# Recognition of a Fusarium protein by a nanobody

The target is a Fusarium protein, possibly a single domain, from the entry "Chromosome 4, complete genome".

Target sequence: MPPRVPTEEDFSPLKSTLPHTLHFPDPPESTTTFLILFHGLGDHDVPYAGFAKNLNLPGVLGISVRGTSVLPAALMGTDVPGYHFGDDLTVDPNTGDIADDSGFEKARKLVMEKLITEVLIEKCGWEMRDIMFFGFGQGGSLALGLAAALDTTSRVTDVTEGENTTAAGNKTFKGLISLGGPLPQSMVSTVTNRRKSRTSVLVCQLDEDAVDAVKQEFDDVKVVQWKRRQLSMPIDRDEVLPLMQFFADKLRNEF

Starting nanobody (VHH) sequence: AVQLQASGGGFVQPGGSLRLSCAASGFTFSIFSMGWFRQAPGKEREFVSAIIWRAGITYYADSVKGRFTISRDNSKNTVYLQMNSLRAEDTATYYCAALPPFSTRFREIGYWGQGTQVTVSS

Modelled complex:
């Protein structure tokens, strides 16, 4: 099925199950690539659509996804609710830190099945190689996990001679950035002879052990460390430029 | 400027109780998560308890669960640690920490107060 440019109406079935904010390229007909964005713990989708707009990547339709779990405003002490992508909210009893990985099964299911498969692929005719991710904090962890899990779901391992089952082969996304989000072990296959994912990855502001864990599961990993230690969305040109460059490089190599 | 002042430490016999307080200023207290950590001589600083955000989801290290209770009073900008059934192994300097909203890692991002000494000895 040849791809067609999605409209806002194509996403309308998701309004209640996977709320989101869209940013269309100008003109919308120039769409050739999708950037799915995942916010951090306690945040929401609107500012990340703004980030996609500010990146201003040519031909990129931004899809900023709202976290699949609610943090009520009264719980956080804020004026409005926040959201997160974890199945739960837990604290590591050794460090006191809010856990990086409390499971992502609900988010994985909704993003992969409802957004990517049903809307982008089946309804609009696109492929996984047309999709990039950006994630901050746990949103970056979710992005890494989705890409890592993709290789395990493309296991045509029992087919010794079948041409059609091997044609699907090893699937990849076009690329992803994780800003501060480590690889979630809950989404990594336990199969001992697993192939590394061939999805291109940029990791930013991860410590050495977290980077090593990503390199164990991905062939193509670029590492960026900013000068400042505090984890946030980028605050100046020096911090945003390597992120933009990574996505721009993936877009240039489309042909 | 973020300031945290821990107090309420002292000498106590095994089985006794103490209540630690940590007074906070320089930030919007009710939206920060607060934690207690401790460090015995020659040991690494370890997690004791945390209270997450305004509504106060609480967490405890296994070694103190059932004996210690963390709480917060947002009107007084203060977090407390009620320590009951104290044991010799609870002897340490106790530190409070404040974690900005949406941050997850106390040691790397948190603000830290001065410690208060707790000594449990017969």
């Amino acid at each position: 099925m040849p791809p067609r440019v999605p409209t806002e109406e194509d996403f309308s079935p998701l309004k209640s199950t996977l709320p989101h904010t869209l940013h269309f390229p100008d003109p919308p007909e120039s769409t050739t690539t999708f950037l799915i964005l995942f916010h951090g713990l306690g945040d929401h989708d609107v500012p990340y659509a703004g980030f996609a707009k500010n990146l201003n990547l040519p031909g990129v339709l931004g899809i900023s996804v709202r976290g699949t779990s609610v943090l009520p405003a009264a719980l956080m002490g804020t004026d409005v609710p926040g959201y997160h992508f974890g199945d739960d909210l837990t604290v590591d009893p050794n460090t006191g830190d809010i856990a990086d990985d409390s499971g992502f099964e609900k988010a994985r299911k909704l993003v992969m099945e409802k957004l990517i498969t049903e809307v982008l692929i089946e309804k609009c005719g696109w492929e996984m190689r047309d999709i990039m991710f950006f994630g901050f904090g746990q949103g970056g962890s979710l992005a890494l996990g989705l890409a890592a899990a993709l290789d395990t779901t493309s296991r045509v391992t029992d087919v010794t001679e079948g041409e059609n089952t091997t044609a699907a082969g090893n699937k990849t996304f076009k690329g992803l950035i994780s800003l501060g989000g480590p690889l979630p072990q809950s989404m990594v296959s336990t199969v001992t002879n697993r192939r590394k994912s061939r999805t291109s990855v940029l990791v930013c502001q991860l410590d050495e052990d977290a980077v090593d864990a990503v390199k164990q599961e991905f062939d193509d990993v670029k590492v960026v460390q900013w000068k400042r230690r505090q984890l946030s969305m980028p605050i100046d040109r020096d911090e945003v430029l390597p992120l933009m460059q990574f996505f721009a490089d993936k877009l240039r190599n489309e042909f | 400027a973020v300031q945290l002042q821990a107090s309420g430490g002292g000498f106590v016999q095994p089985g006794g109780s103490l209540r630690l307080s940590c007074a906070a200023s320089g930030f919007t207290f009710s939206i920060f998560s607060m934690g207690w950590f401790r460090q015995a001589p020659g040991k690494e600083r370890e997690f004791v308890s945390a209270i997450i955000w305004r509504a106060g989801i609480t967490y405890y290290a296994d070694s103190v669960k059932g004996r210690f209770t963390i709480s917060r009073d947002n009107s007084k900008n203060t977090v407390y640690l009620q320590m009951n059934s104290l044991r010799a192994e609870d002897t340490a300097t106790y530190y409070c920490a404040a974690l900005p909203p949406f941050s997850t890692r106390f040691r790397e991002i948190g603000y830290w107060g001065q410690g208060t000494q707790v000594t449990v000895s017969s």

The site is mostly loops. The nanobody's CDR2 lies against the target's helical L75 and M76 and nearby hydrophobic residues, while CDR3 meets target G42 and the loop from G96 to D100. Framework residue F47 rests on target P93, T95 and G96. Numbering is sequential along each chain and follows no antibody scheme.

Each step edits the parent, the best design up to that point. All structures and outcomes are computed predictions, untested by experiment.

## Step 1: W53T and F106S

In CDR2, W53 nestles among target L41, L71, L75, M76 and L89. In CDR3, F106 touches target G96 and makes a backbone hydrogen bond to D97. With W53T and F106S, the nanobody ends up binding worse in the prediction.

The variant cannot be placed reliably on the target. Losing two aromatic rings probably costs buried surface, though their shares cannot be separated. The starting design remains the parent.

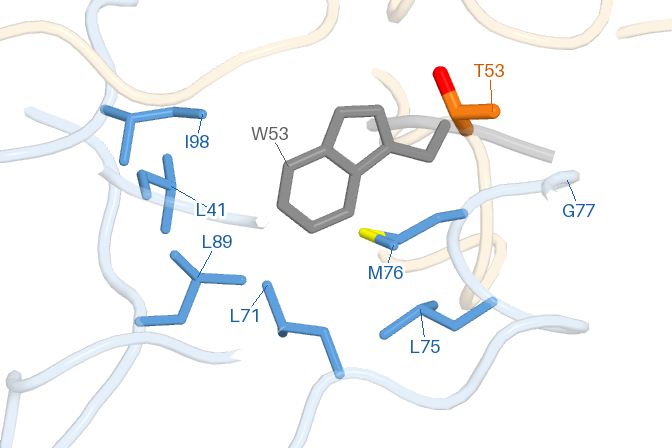
W53T, overlaid on the parent's pose near target L41, L75 and L89, with the old side chain gray, the new one orange and target residues blue. Only one of the repeated predictions is pictured each time, with dashes for its possible hydrogen bonds; the text counts only contacts that most of the models share.

## Step 2: I52F

I52 in CDR2 contacts target V91 and I98. Phenylalanine here seems highly favorable to predicted binding.

F52 keeps both partners, and its broader ring likely fills the space better. Nearby, binder W53 gains target I98 and binder T104 gains L41, while binder Y59 gives up T90 and its hydrogen bond to the L89 backbone. I52F is carried forward.

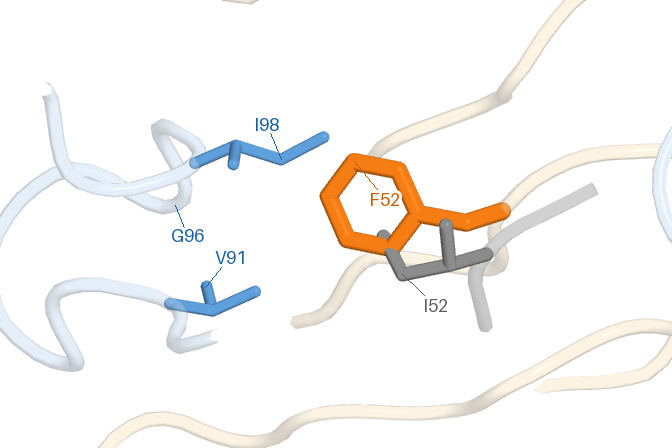
I52F beside target V91, G96 and I98.

## Step 3: R54G

R54 in CDR2 touches target G77 and forms a backbone-to-backbone hydrogen bond with L75. The nanobody with R54G is a predicted hit comparable to the parent.

G54 bonds to the backbone of target M76 instead. Such pairing needs no side chain, which may explain the tolerance. The parent keeps R54.

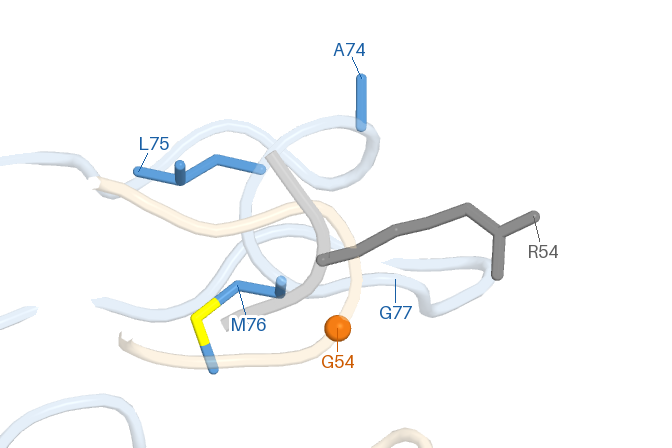
R54G beside target L75, M76 and G77.

## Step 4: F106Y

This edit adds a hydroxyl to binder F106, which lies against target G96 and D97. If it is applied, binding is predicted to drop sharply.

No dependable binding geometry emerges. One inference is that the ring occupies a snug space where a hydroxyl finds too little room or no partner to replace water. F106 stays.

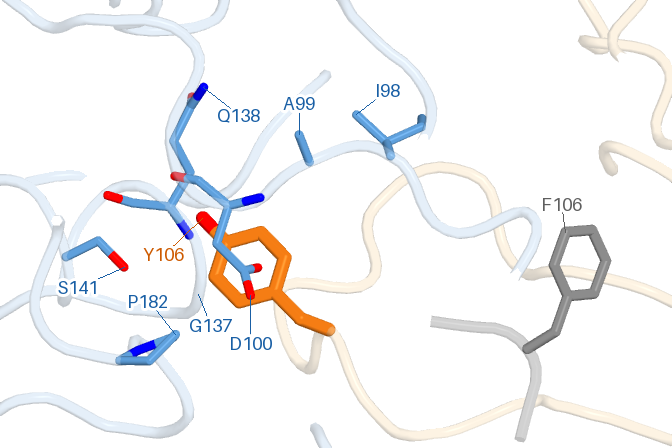
F106Y, overlaid on the parent's pose near target I98, Q138, S141 and P182.

## Step 5: A55Y and F102S

A55 in CDR2 touches target L75 and pairs with its backbone, while F102 in CDR3 covers target G42 and D43. With A55Y and F102S, modelled binding ends up far worse.

The arrangement of the complex is uncertain. Tyrosine may crowd the target helix, serine may leave the glycine loop uncovered, or both. Neither edit is kept.

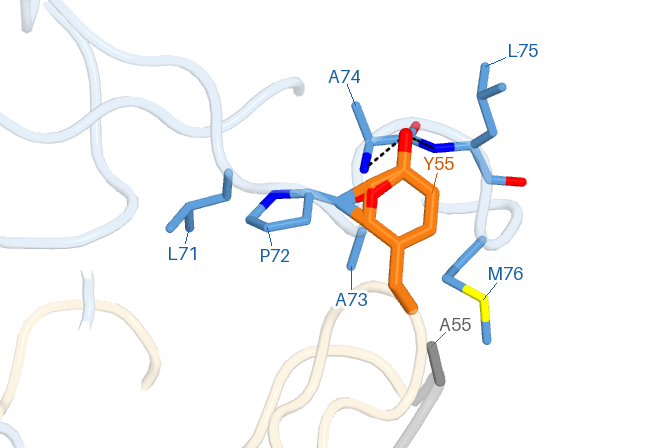
A55Y near target L71, A74 and L75.

## Step 6: F102G and S103P

Binder F102 rests on target G42 and D43, whereas its neighbor S103 has no consistent partner. Placed in the parent, glycine and proline appear strongly unfavorable to computed binding.

The model finds no convincing placement. Besides removing a ring, the pair loosens one backbone position and constrains the next, which could reshape CDR3. The parent stands.

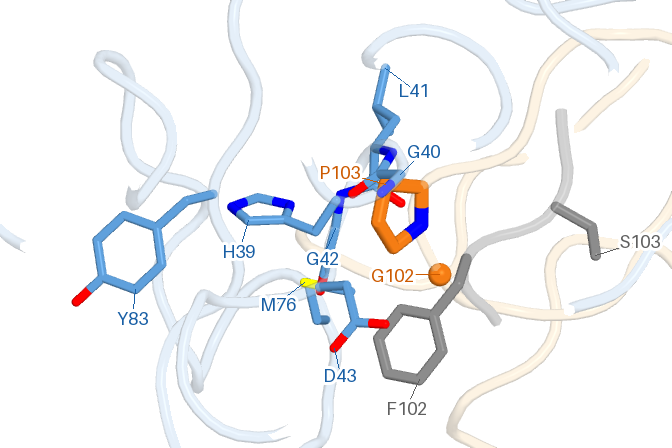
F102G and S103P, overlaid on the parent's pose near target G40, G42 and D43.

## Step 7: F102L and T104R

Binder F102 again starts on target G42 and D43. Binder T104 sits against target L41 and I98 and pairs with the I98 backbone. The nanobody with F102L and T104R is predicted to be a much weaker hit.

Its contacts cannot be assigned with confidence. Leucine lacks a flat face, and arginine brings length and charge to a hydrophobic spot, so either could be responsible. Both are dropped.

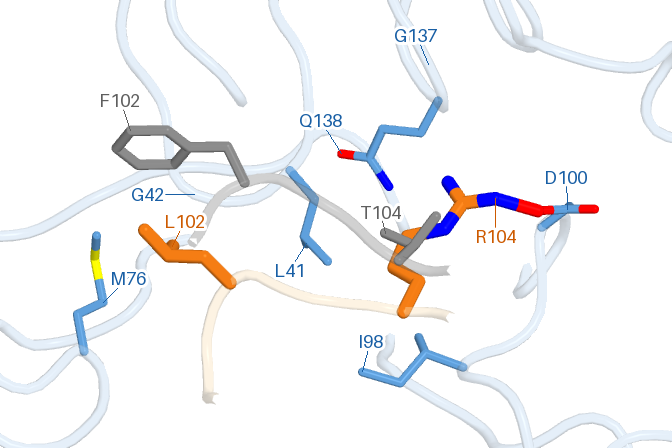
T104R and F102L near target L41, G42 and I98.

## Step 8: R54G and I109N

Binder R54 meets target L75 and G77, and I109 in CDR3 touches target L231. If R54G and I109N are applied together, binding is expected to go up.

G54 again pairs with the target M76 backbone, N109 still touches L231, and binder E108 comes near the like-charged target D97. Since R54G alone makes little difference to this parent, I109N is the likely source of the gain, alone or in concert with glycine. The contacts do not show why. Both edits are carried forward.

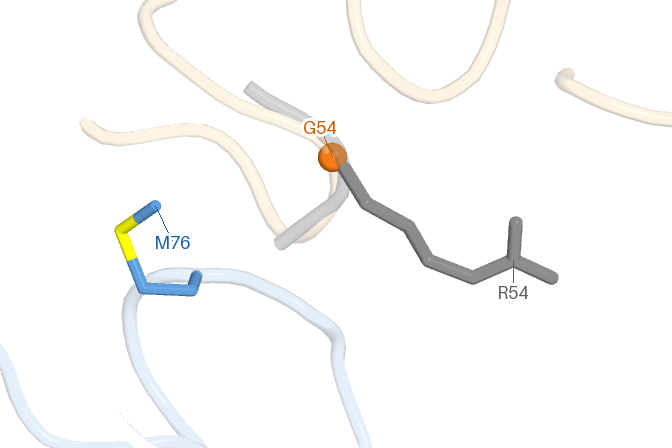
R54G beside target M76, with the earlier binder overlaid on the variant's pose.

## Step 9: G54K and S103T

Binder G54 bonds to the target M76 backbone, and S103 in CDR3 only grazes target L231. With G54K and S103T, the nanobody ends up binding better in the model.

K54 pairs with the target L75 backbone and touches G77, as arginine does, and binder I31 regains G77. T103 settles against target F136 and L231, plausibly through its added methyl group. Neither edit is tested alone, so the gain belongs to the pair, and both enter the parent.

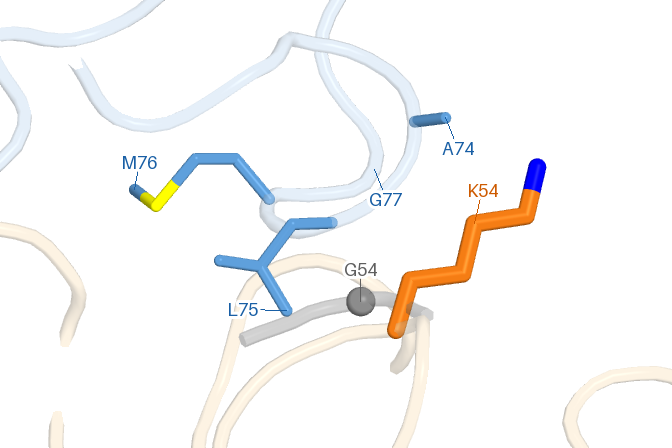
G54K beside target L75, M76 and G77.

## Step 10: R105Y and E108H

In CDR3, R105 touches target D97, forms a salt bridge with D100 and donates a hydrogen bond to the G180 backbone. Binder E108 lies near the acidic target residues D97 and D207. The two edits seem very unfavorable to predicted binding.

Y105 contacts target D97 and L231 and hydrogen-bonds to D100, while H108 touches L206. Binder W53 loses target L41, among other shifts. Losing the salt bridge may outweigh any relief of repulsion, but the edits are not separated. Neither is kept.

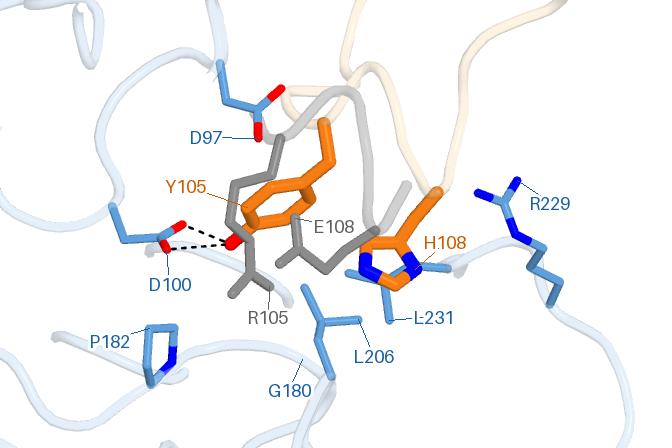
R105Y and E108H among target D97, D100, G180 and L206.

## Step 11: K54H and T104H

Binder K54 meets target L75 and G77, and binder T104 meets L41 and I98. The nanobody with histidine at both positions is a weaker predicted hit than the parent.

These contacts survive, and H104 also reaches target G137 and Q138 and hydrogen-bonds to D100. Added contacts need not pay for themselves: burying a larger polar ring may be costly, although H54 could also contribute. The parent is unchanged.

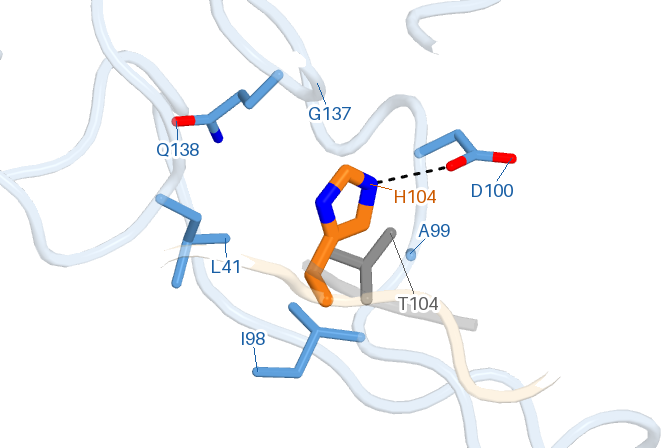
T104H among target L41, I98, D100 and Q138.

## Step 12: I31M

I31 in CDR1 touches target G77. If methionine replaces it, computed binding stays flat.

M31 has no persistent contact, suggesting that this edge of the interface contributes little. The parent keeps I31.

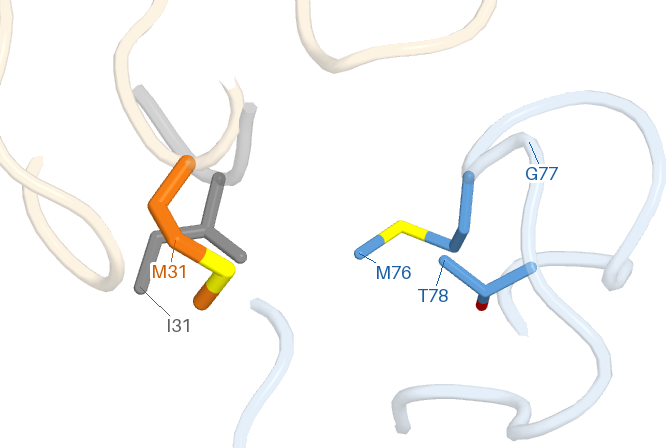
I31M near target M76, G77 and T78.

## Step 13: F102Y and Y111H

In this parent, F102 covers target G40, G42 and D43, and Y111 in CDR3 touches target Q230. With F102Y and Y111H, the nanobody is predicted to bind about as well as before.

Y102 keeps those partners and adds target F136, while H111 still meets Q230. Retaining a ring at each position probably preserves the fit. Neither edit is adopted.

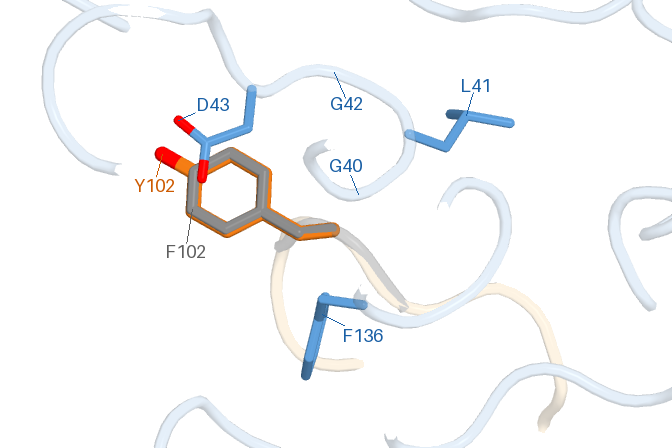
F102Y beside target G40, G42, D43 and F136.

## Step 14: R105K

Binder R105 engages target D97, D100 and the G180 backbone. Lysine in its place appears inconsequential for modelled binding.

K105 retains the D97 contact and the D100 salt bridge but loses the bond to G180. Together with step 10, this suggests that positive charge matters more than arginine's additional hydrogen bonding. R105 stays.

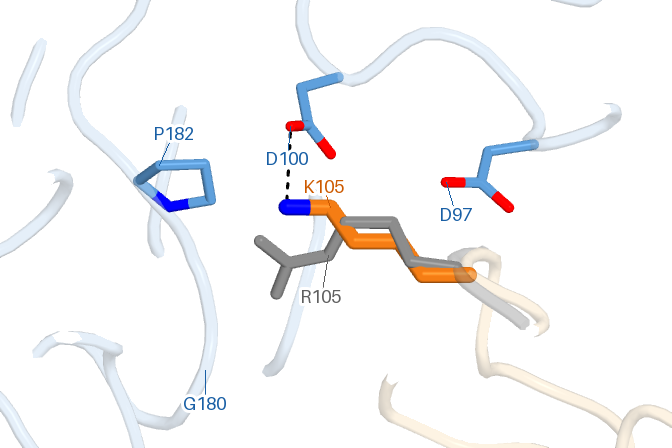
R105K near target D97, D100 and G180.

## Step 15: W53M and T104V

Binder W53 now spans target L41, L75, M76, L89 and I98, sharing L41 and I98 with binder T104. The nanobody with W53M and T104V is computed to be a far weaker hit.

M53 reaches only target L71 and L75, while V104 preserves threonine's contacts. Binder K54 and R105 lose their hydrogen bonds to the target backbone. Poorer filling of the hydrophobic patch is a plausible cause, though the missing threonine hydroxyl may matter too. Both edits are discarded.

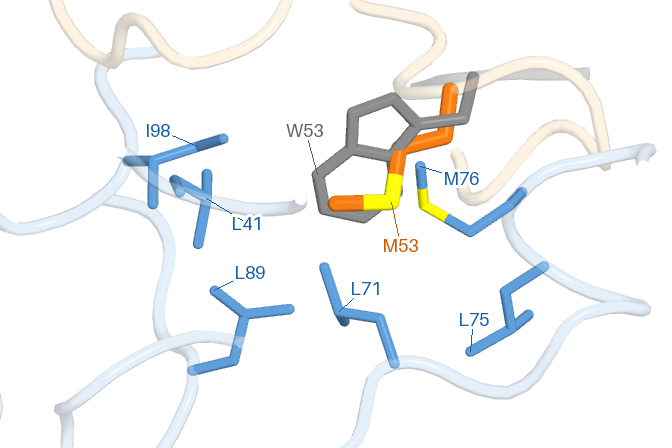
W53M among target L41, L71, L75 and L89.

## Step 16: T103D and T104I

Binder T103 lies on target F136 and L231, and binder T104 on L41 and I98. If T103D and T104I are applied, predicted binding falls steeply.

D103 merely brushes target I98 and L231. I104 keeps threonine's contacts, but binder W53 loses target L41 and binder F102 loses G40 and D43. A carboxylate may suit this nonpolar surface poorly, and isoleucine may displace its neighbors. The parent retains both threonines.

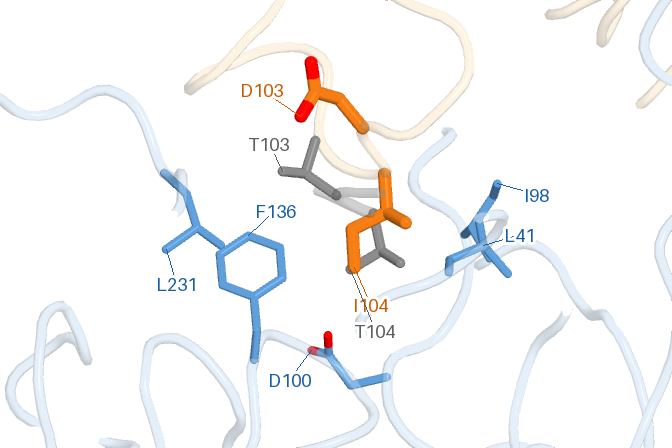
T104I and T103D near target L41, I98, F136 and L231.

## Step 17: Y59K

Y59 in CDR2 touches target V91. With lysine there, expected binding ends up about the same.

K59 still contacts V91, presumably through its methylene groups, although binder I31 and F47 shed some contacts. The edit is not kept.

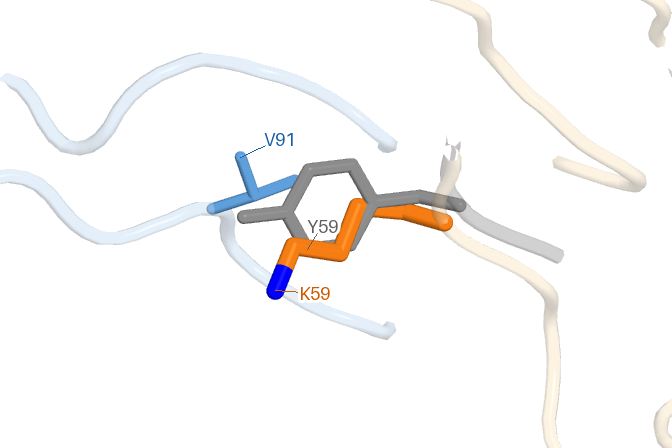
Y59K beside target V91.

## The resulting design

The best design overall comes from step 9. It differs from the start by I52F, R54K, S103T and I109N, has a confidently modelled interface, and is predicted to bind far better.

Final nanobody sequence: AVQLQASGGGFVQPGGSLRLSCAASGFTFSIFSMGWFRQAPGKEREFVSAIFWKAGITYYADSVKGRFTISRDNSKNTVYLQMNSLRAEDTATYYCAALPPFTTRFRENGYWGQGTQVTVSS

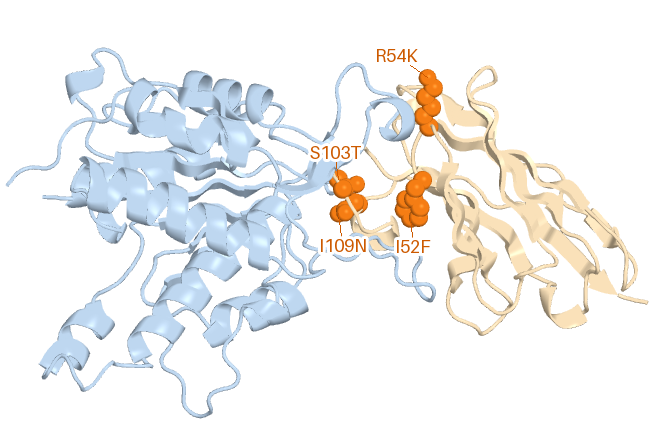
The whole final complex, with the target pale blue, the binder pale orange and side chains that differ from the start as orange spheres.

## What this target wants from a binder

In CDR2, the predictions favor large aromatic side chains: F52 against target V91 and I98, the clearest single gain, and W53 across the patch around L41, L75 and L89. Binder positions 54 and 55 supply backbone hydrogen bonds to the target helix, with arginine, glycine or lysine accommodated at 54.

In CDR3, they favor an aromatic ring at 102 over target G42, threonines at 103 and 104, a positive charge at 105 facing target D100, phenylalanine at 106 and probably asparagine at 109. Binder positions 31, 59 and 111 tolerate the replacements tried.

The clearest thing to avoid is tyrosine at 106. On the evidence of paired edits only, the predictions also discourage shrinking W53, enlarging A55, removing the ring at 102, placing proline or aspartate at 103, replacing T104 and neutralizing position 105.